Designing a nanobody against a cyclophilin-like domain

The target is a cyclophilin-like domain-containing protein from Alteromonadales, and the sequence may be just one domain of it.

Target sequence: MLVIQVGEHTLTADFADNSSAAALQQKLQQGPVTIDMRDYGGMEKVGDLGFTLPRNDEQMDTEAGDIILYLGKAFVIYYDHNSWSLTRLARVNNVSAAEMKRILTGQQLSVTLSLAE

The site lies mostly on strands, with some adjoining loops. It offers aromatic side chains (Y40, Y70, W84), an aliphatic one (L71), charges of both signs (E44, R55, K73) and polar groups (Q59, S85). The binder is a nanobody of 116 residues, numbered sequentially along the chain rather than by an antibody scheme.

Starting design: QVQLQESGGGLVQPGGSLRLSCAASGDLGSDYDMGWYRQSPGKQRELVATIYDDGGTNHVYSVKGRFTISRENAKNAWYLQMNSLKPEDTGVYYCHARLLFAPPSWGQGTQVTVSS

Co-folded model of the target and the binder:
Amino acid sequence: MLVIQVGEHTLTADFADNSSAAALQQKLQQGPVTIDMRDYGGMEKVGDLGFTLPRNDEQMDTEAGDIILYLGKAFVIYYDHNSWSLTRLARVNNVSAAEMKRILTGQQLSVTLSLAE
Amino acid sequence: QVQLQESGGGLVQPGGSLRLSCAASGDLGSDYDMGWYRQSPGKQRELVATIYDDGGTNHVYSVKGRFTISRENAKNAWYLQMNSLKPEDTGVYYCHARLLFAPPSWGQGTQVTVSS
């Protein structure tokens, strides 16, 4: 299970069943990853993952809680809707859509990725 | 600074055709997607069609079969071919570049008016 630490808030997410999510999981087995993220369009936070993962792009409609890989290099947390060709990494399972928007609204934030024990 | 500029808008009768063009005034880099958006009076800007970095395309349901997004690499230009135009297609059309780690790039818009 993916753990995303955002300030005082802890998000947990279920990994997608694809090679992109598996590769992220393998990277996180080597230690936590911290990402500086910025807002994009009032719907998502985007940051440089720091490494490239395999792409499994599909046309999709996002919703709050979707964890996305964009162009193989960007880590994305959605807190609203978009329609784009994207790779799923995980789905947040412990926070409502309204809480996601409240936690993630703002210009910039830093997140730390890790694996649950 | 990279700027996008649209052209090809105008007044056309229902059922007519227009071809919109978008040109970039600089280097967008290697990792981006391009889209066409439109804004009708009193409404928010909405996506119409996308061409992705791998050449794949997507068109929203209301224009599927009528509009075609394309790219011409030799001219560093993007196009929206609009056929079978309807009055509800009236609006300002913008080209848009979604960049990997930079703010989005938008054009200034070109007016399309479909009227009898």

All structures and binding effects described here are predicted, not measured. Each candidate is made from the running best and compared with it, beginning with the starting design.

On the matter of D31→G, predicted binding suffers greatly. Binder D31, in CDR1, forms a salt bridge with target K73. Glycine removes the charge and loosens the backbone, and the model no longer finds a reliable way to dock the nanobody. The lost salt bridge is a plausible cause.

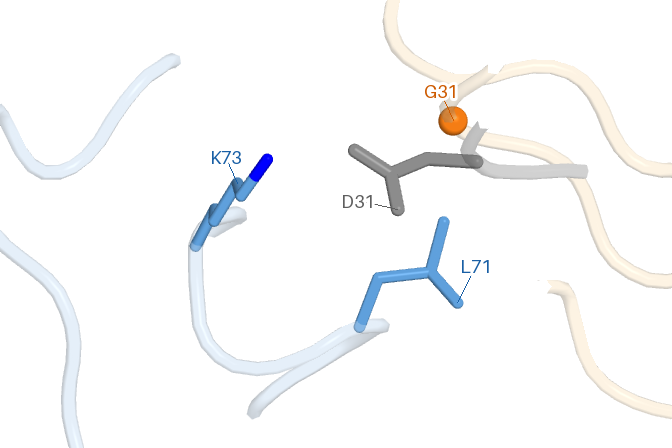
D31→G near target L71 and K73, with the old side chain gray, the new one orange and target residues blue. Throughout, dashed lines are the polar contacts of just the one model drawn; the text goes by what most predictions agree on, which may be fewer bonds.

If Y52→D + D53→Q is applied to the binder, binding is expected to fall sharply. In CDR2, Y52 lies against target W84 and S85 and hydrogen-bonds to Q59 and the S85 backbone, while D53 pairs with target R55. The candidate trades a ring for a small acid and neutralizes the partner of R55. Its placement is uncertain, and either swap could be responsible.

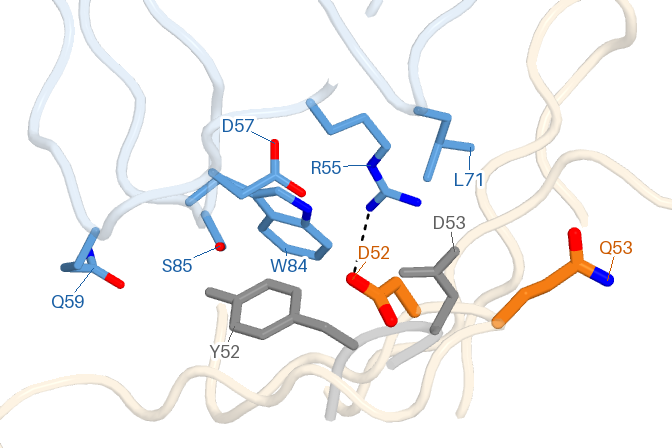
Y52→D + D53→Q with target R55, D57, Q59, L71, W84 and S85.

Modelling D31→I + F101→K suggests much poorer binding to the target. Besides the D31 salt bridge, this removes the CDR3 ring that rests on target G47, D48, K73 and A74. Lysine might suit D48, but it also brings a positive charge near K73. No dependable pose emerges, and the two effects cannot be separated.

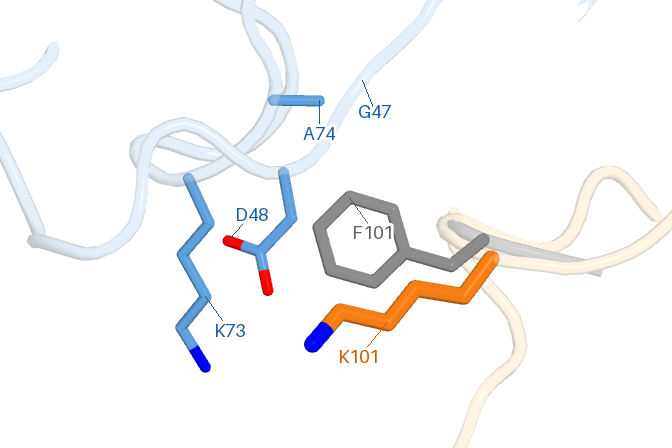
F101→K, laid onto the earlier design's pose, with target G47, D48, K73 and A74.

L100→F in the binder is predicted to bind far less well than the running best. The CDR3 leucine fits against target L71 and K73, whereas the phenylalanine version has no settled position. Both residues are hydrophobic, so the likely trouble is shape: a broad, rigid ring may not fit where a branched chain does.

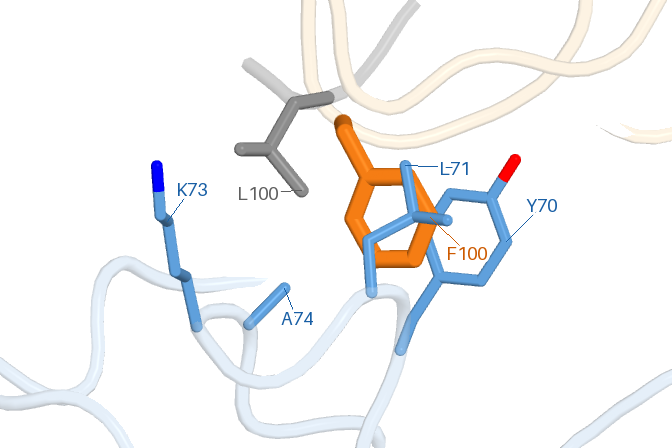
L100→F, laid onto the earlier design's pose, with target Y70, L71, K73 and A74.

The N58→W variant probably binds worse, though the predicted loss is smaller than those so far. Binder N58, in CDR2, sits against target Q59. Tryptophan may be too bulky for this polar spot, but the docking is too uncertain to show a clash.

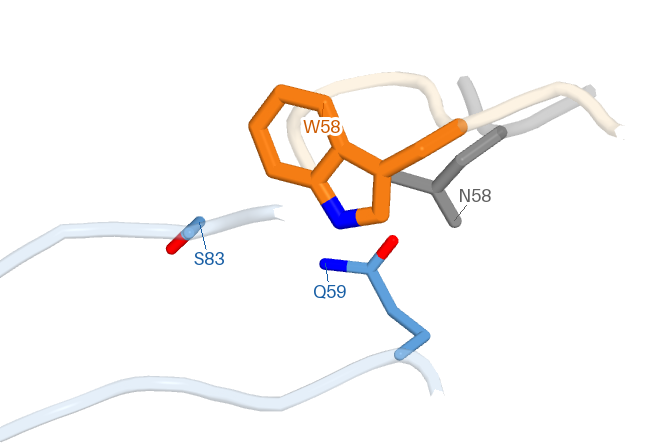
N58→W with target Q59 and S83.

With D33→N + L100→W, predicted binding suffers badly. Binder D33, in CDR1, touches and hydrogen-bonds to target Y70 and W84, and asparagine keeps its size while changing its charge and bonding pattern. Tryptophan puts an even larger ring at position 100. The complex cannot be modelled reliably, which fits the phenylalanine result but says little about position 33 alone.

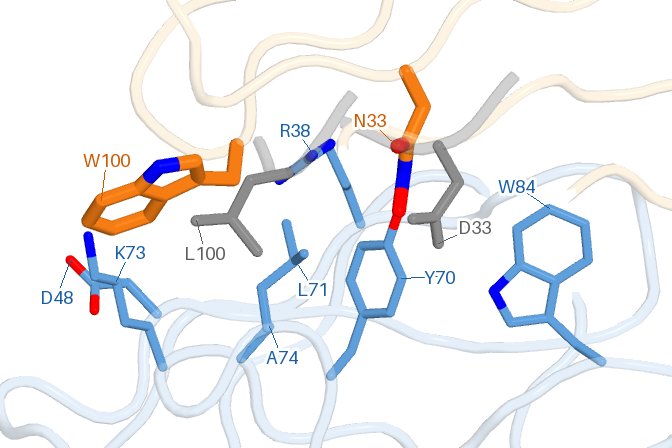
D33→N + L100→W with target residues including Y70, L71, K73 and W84.

If Y32→V + P103→D is applied, binding is expected to drop steeply. Binder Y32, in CDR1, only grazes target L71, and P103, in CDR3, only grazes target R38. An aspartate near an arginine looks attractive, yet no convincing pose results. Such faint contacts do not explain so large a loss.

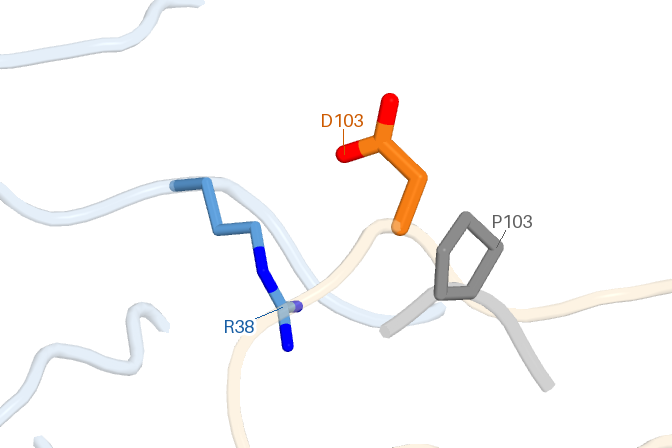
P103→D beside target R38.

Modelling Y52→T + R98→F points to much weaker binding. Binder R98, in CDR3, lies against target Y40, Y70 and W84 and forms a salt bridge with E44. Arginine suits such a place because its flat, charged end can both stack on rings and pair with an acid. Phenylalanine offers only the stacking, and threonine shortens the reach of position 52. The pose becomes unreliable, with neither swap isolated.

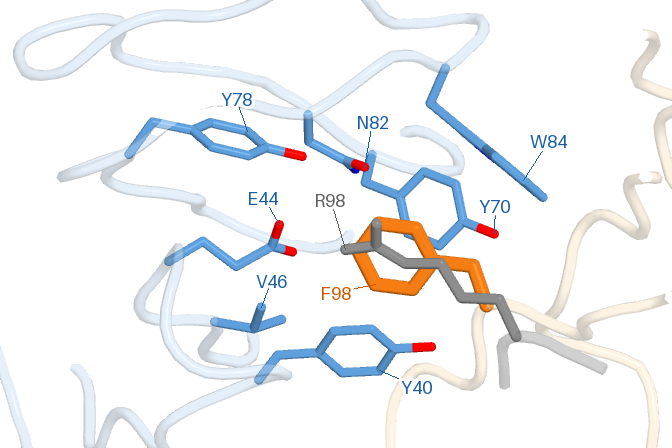
R98→F among target residues including Y40, E44, Y70 and W84.

D31→N + P104→R in the binder is likely a far poorer binder than the running best, by prediction. Asparagine cannot make the salt bridge to target K73, and arginine replaces a compact CDR3 proline resting on target Y40. No trustworthy arrangement is found. Every swap at position 31 has removed the charge and fared badly, although only glycine stands alone.

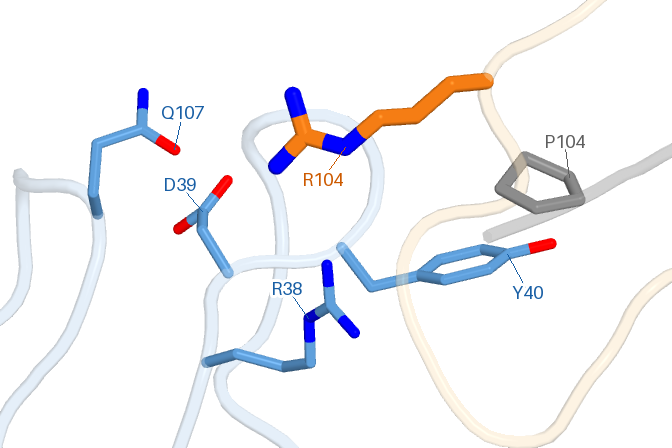
P104→R, laid onto the earlier design's pose, with target R38, D39, Y40 and Q107.

The R98→K + L99→F variant is predicted to bind much worse. Lysine keeps a positive charge for target E44 but lacks arginine's flat end, and phenylalanine enlarges a CDR3 residue that merely brushes target Y70. Docking is again uncertain. Charge alone may be insufficient at position 98, or the added ring may be the problem.

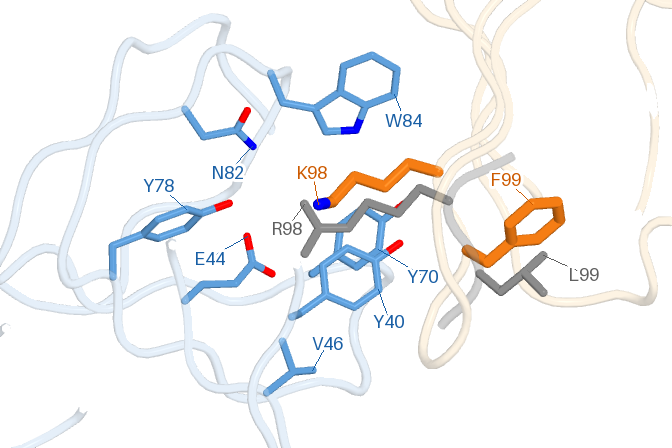
R98→K + L99→F with target residues including Y40, E44, Y70 and W84.

On the matter of Y32→V alone, predicted binding is essentially unaffected. Valine gives up the faint touch on target L71, and binder L47 loses its contact with target W84, at no evident cost. The running best stays as it is. This suggests that P103→D, alone or in combination, caused the loss in the earlier pair.

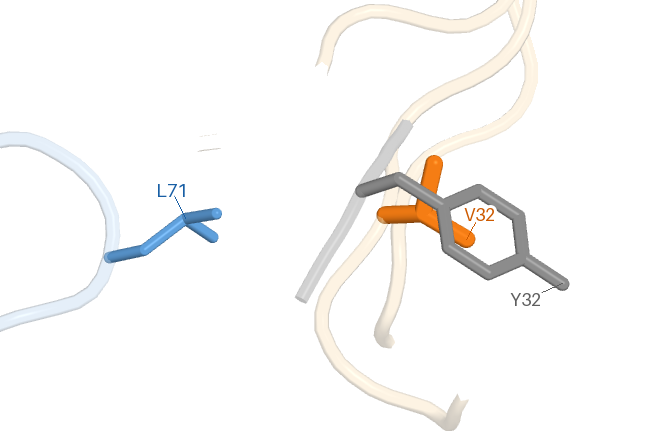
Y32→V beside target L71.

If P103→T is applied to the binder, binding is expected to go up. Threonine skims target R38 much as proline does, and binder H96 loses its hydrogen bond to target Y40, so the contacts do not explain the gain. A small neutral residue may simply suit this loop better than aspartate. This candidate becomes the running best.

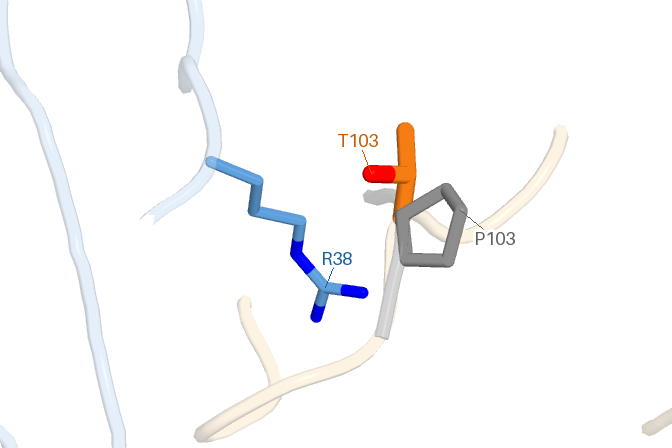
P103→T beside target R38.

Modelling Y32→W + T50→V suggests far poorer binding to the target. Position 32 is only lightly engaged with target L71, but binder T50, in CDR2, sits against target W84. Valine has nearly the shape of threonine without its hydroxyl. The candidate has no reliable pose, and this pair alone cannot show which swap matters.

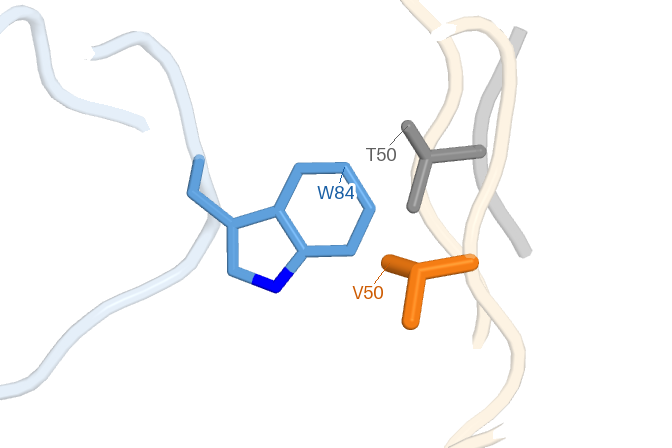
T50→V beside target W84.

P104→S in the binder is expected to bind far more weakly than the running best. In this background the proline has no steady contact with the target, yet the serine version cannot be docked convincingly. Contacts offer no explanation. Proline restricts the backbone, so it may help hold CDR3 in shape, which would also fit the result of the pair containing P104→R.

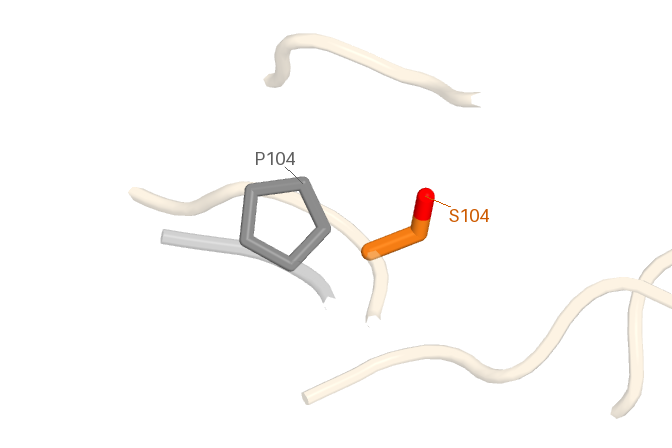
P104→S, laid onto the earlier design's pose, with no target residue close enough to draw.

The D33→G + Y52→L variant is predicted to bind much better. Position 33 gives up its side-chain contacts with target Y70 and W84 and instead hydrogen-bonds to Y70 through its backbone. Leucine at 52 drops the tyrosine's hydrogen bonds and its contact with W84, and nestles against target D57, L71 and S85. The framework also joins in: binder Y37 meets target W84 and hydrogen-bonds to the S83 backbone, and binder L47 reaches S83.

One reading is that trimming both side chains lets W84 settle against the framework, while leucine supplies a nonpolar surface that aspartate and threonine could not. Neither swap is tested alone, so the credit is shared. Both join T103 in the new running best.

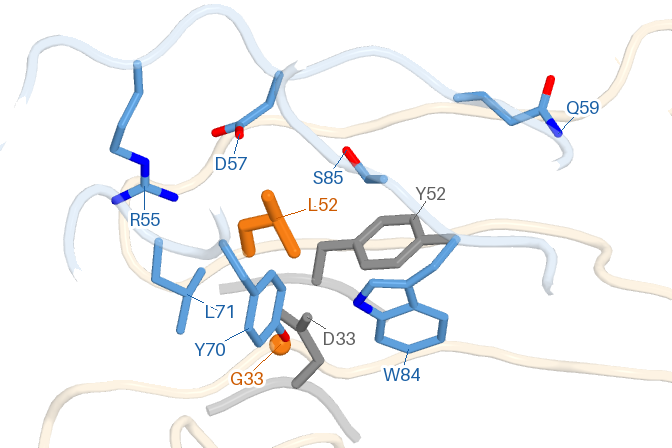
D33→G + Y52→L with target residues including D57, Y70, L71, W84 and S85.

With Y32→W + T103→P, predicted binding improves. Tryptophan, like tyrosine, only brushes target Y70 and L71, and the restored proline, like threonine, only brushes target Y40. The new contacts are elsewhere: binder D31 lies closer against target K73, D54 against R55, and V60 against Q59. A small shift of the whole binder could account for this, though it cannot be assigned to either swap. Both are kept. Tolerance of W32 here casts suspicion on T50→V in the earlier pair, with the caveat that the background differs.

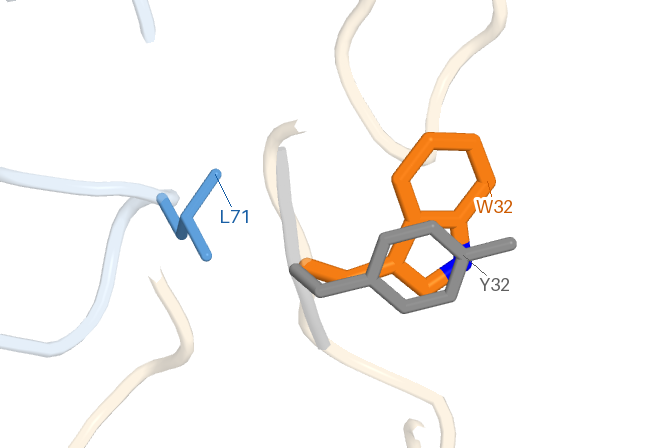
Y32→W beside target L71.

That candidate is the overall best. It differs from the start by Y32→W + D33→G + Y52→L, with position 103 back at proline. Its interface is modelled with confidence, and its predicted binding is far better than that of the starting design.

Final design: QVQLQESGGGLVQPGGSLRLSCAASGDLGSDWGMGWYRQSPGKQRELVATILDDGGTNHVYSVKGRFTISRENAKNAWYLQMNSLKPEDTGVYYCHARLLFAPPSWGQGTQVTVSS

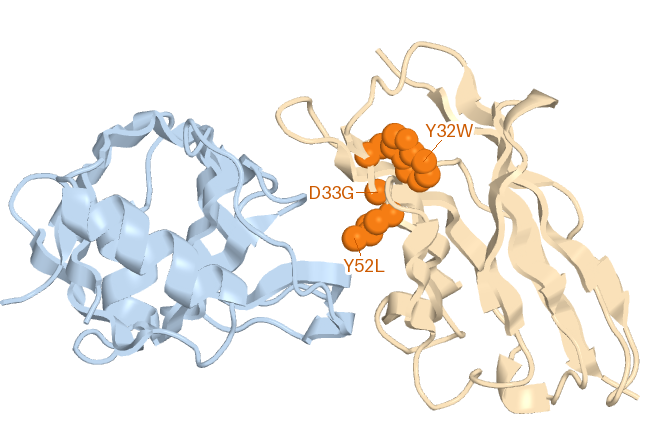
The whole final complex, with the target pale blue, the binder pale orange and side chains that differ from the start as orange spheres.

For this target, the predictions favor an arginine at binder position 98, lying among target Y40, Y70 and W84 and paired with E44. Beside it they favor leucine at 100 against target L71 and K73, phenylalanine at 101 over target G47, D48 and A74, and proline at 104. Acids meet the target's basic residues, with binder D31 on K73 and binder D53 and D54 on R55, although D54 also lies near the like charge of target D57. Glycine at 33 and leucine at 52 are favored together, with binder Y37, L47, T50 and H96 gathered around target W84. Positions 32 and 103 contact little and allow some variation.

The predictions argue most directly against a ring at binder position 100, tryptophan at 58, glycine at 31 and serine at 104. Aspartate at 103, valine at 50 and replacements of R98, F101 or D53 also look unfavorable, but that evidence comes only from paired swaps.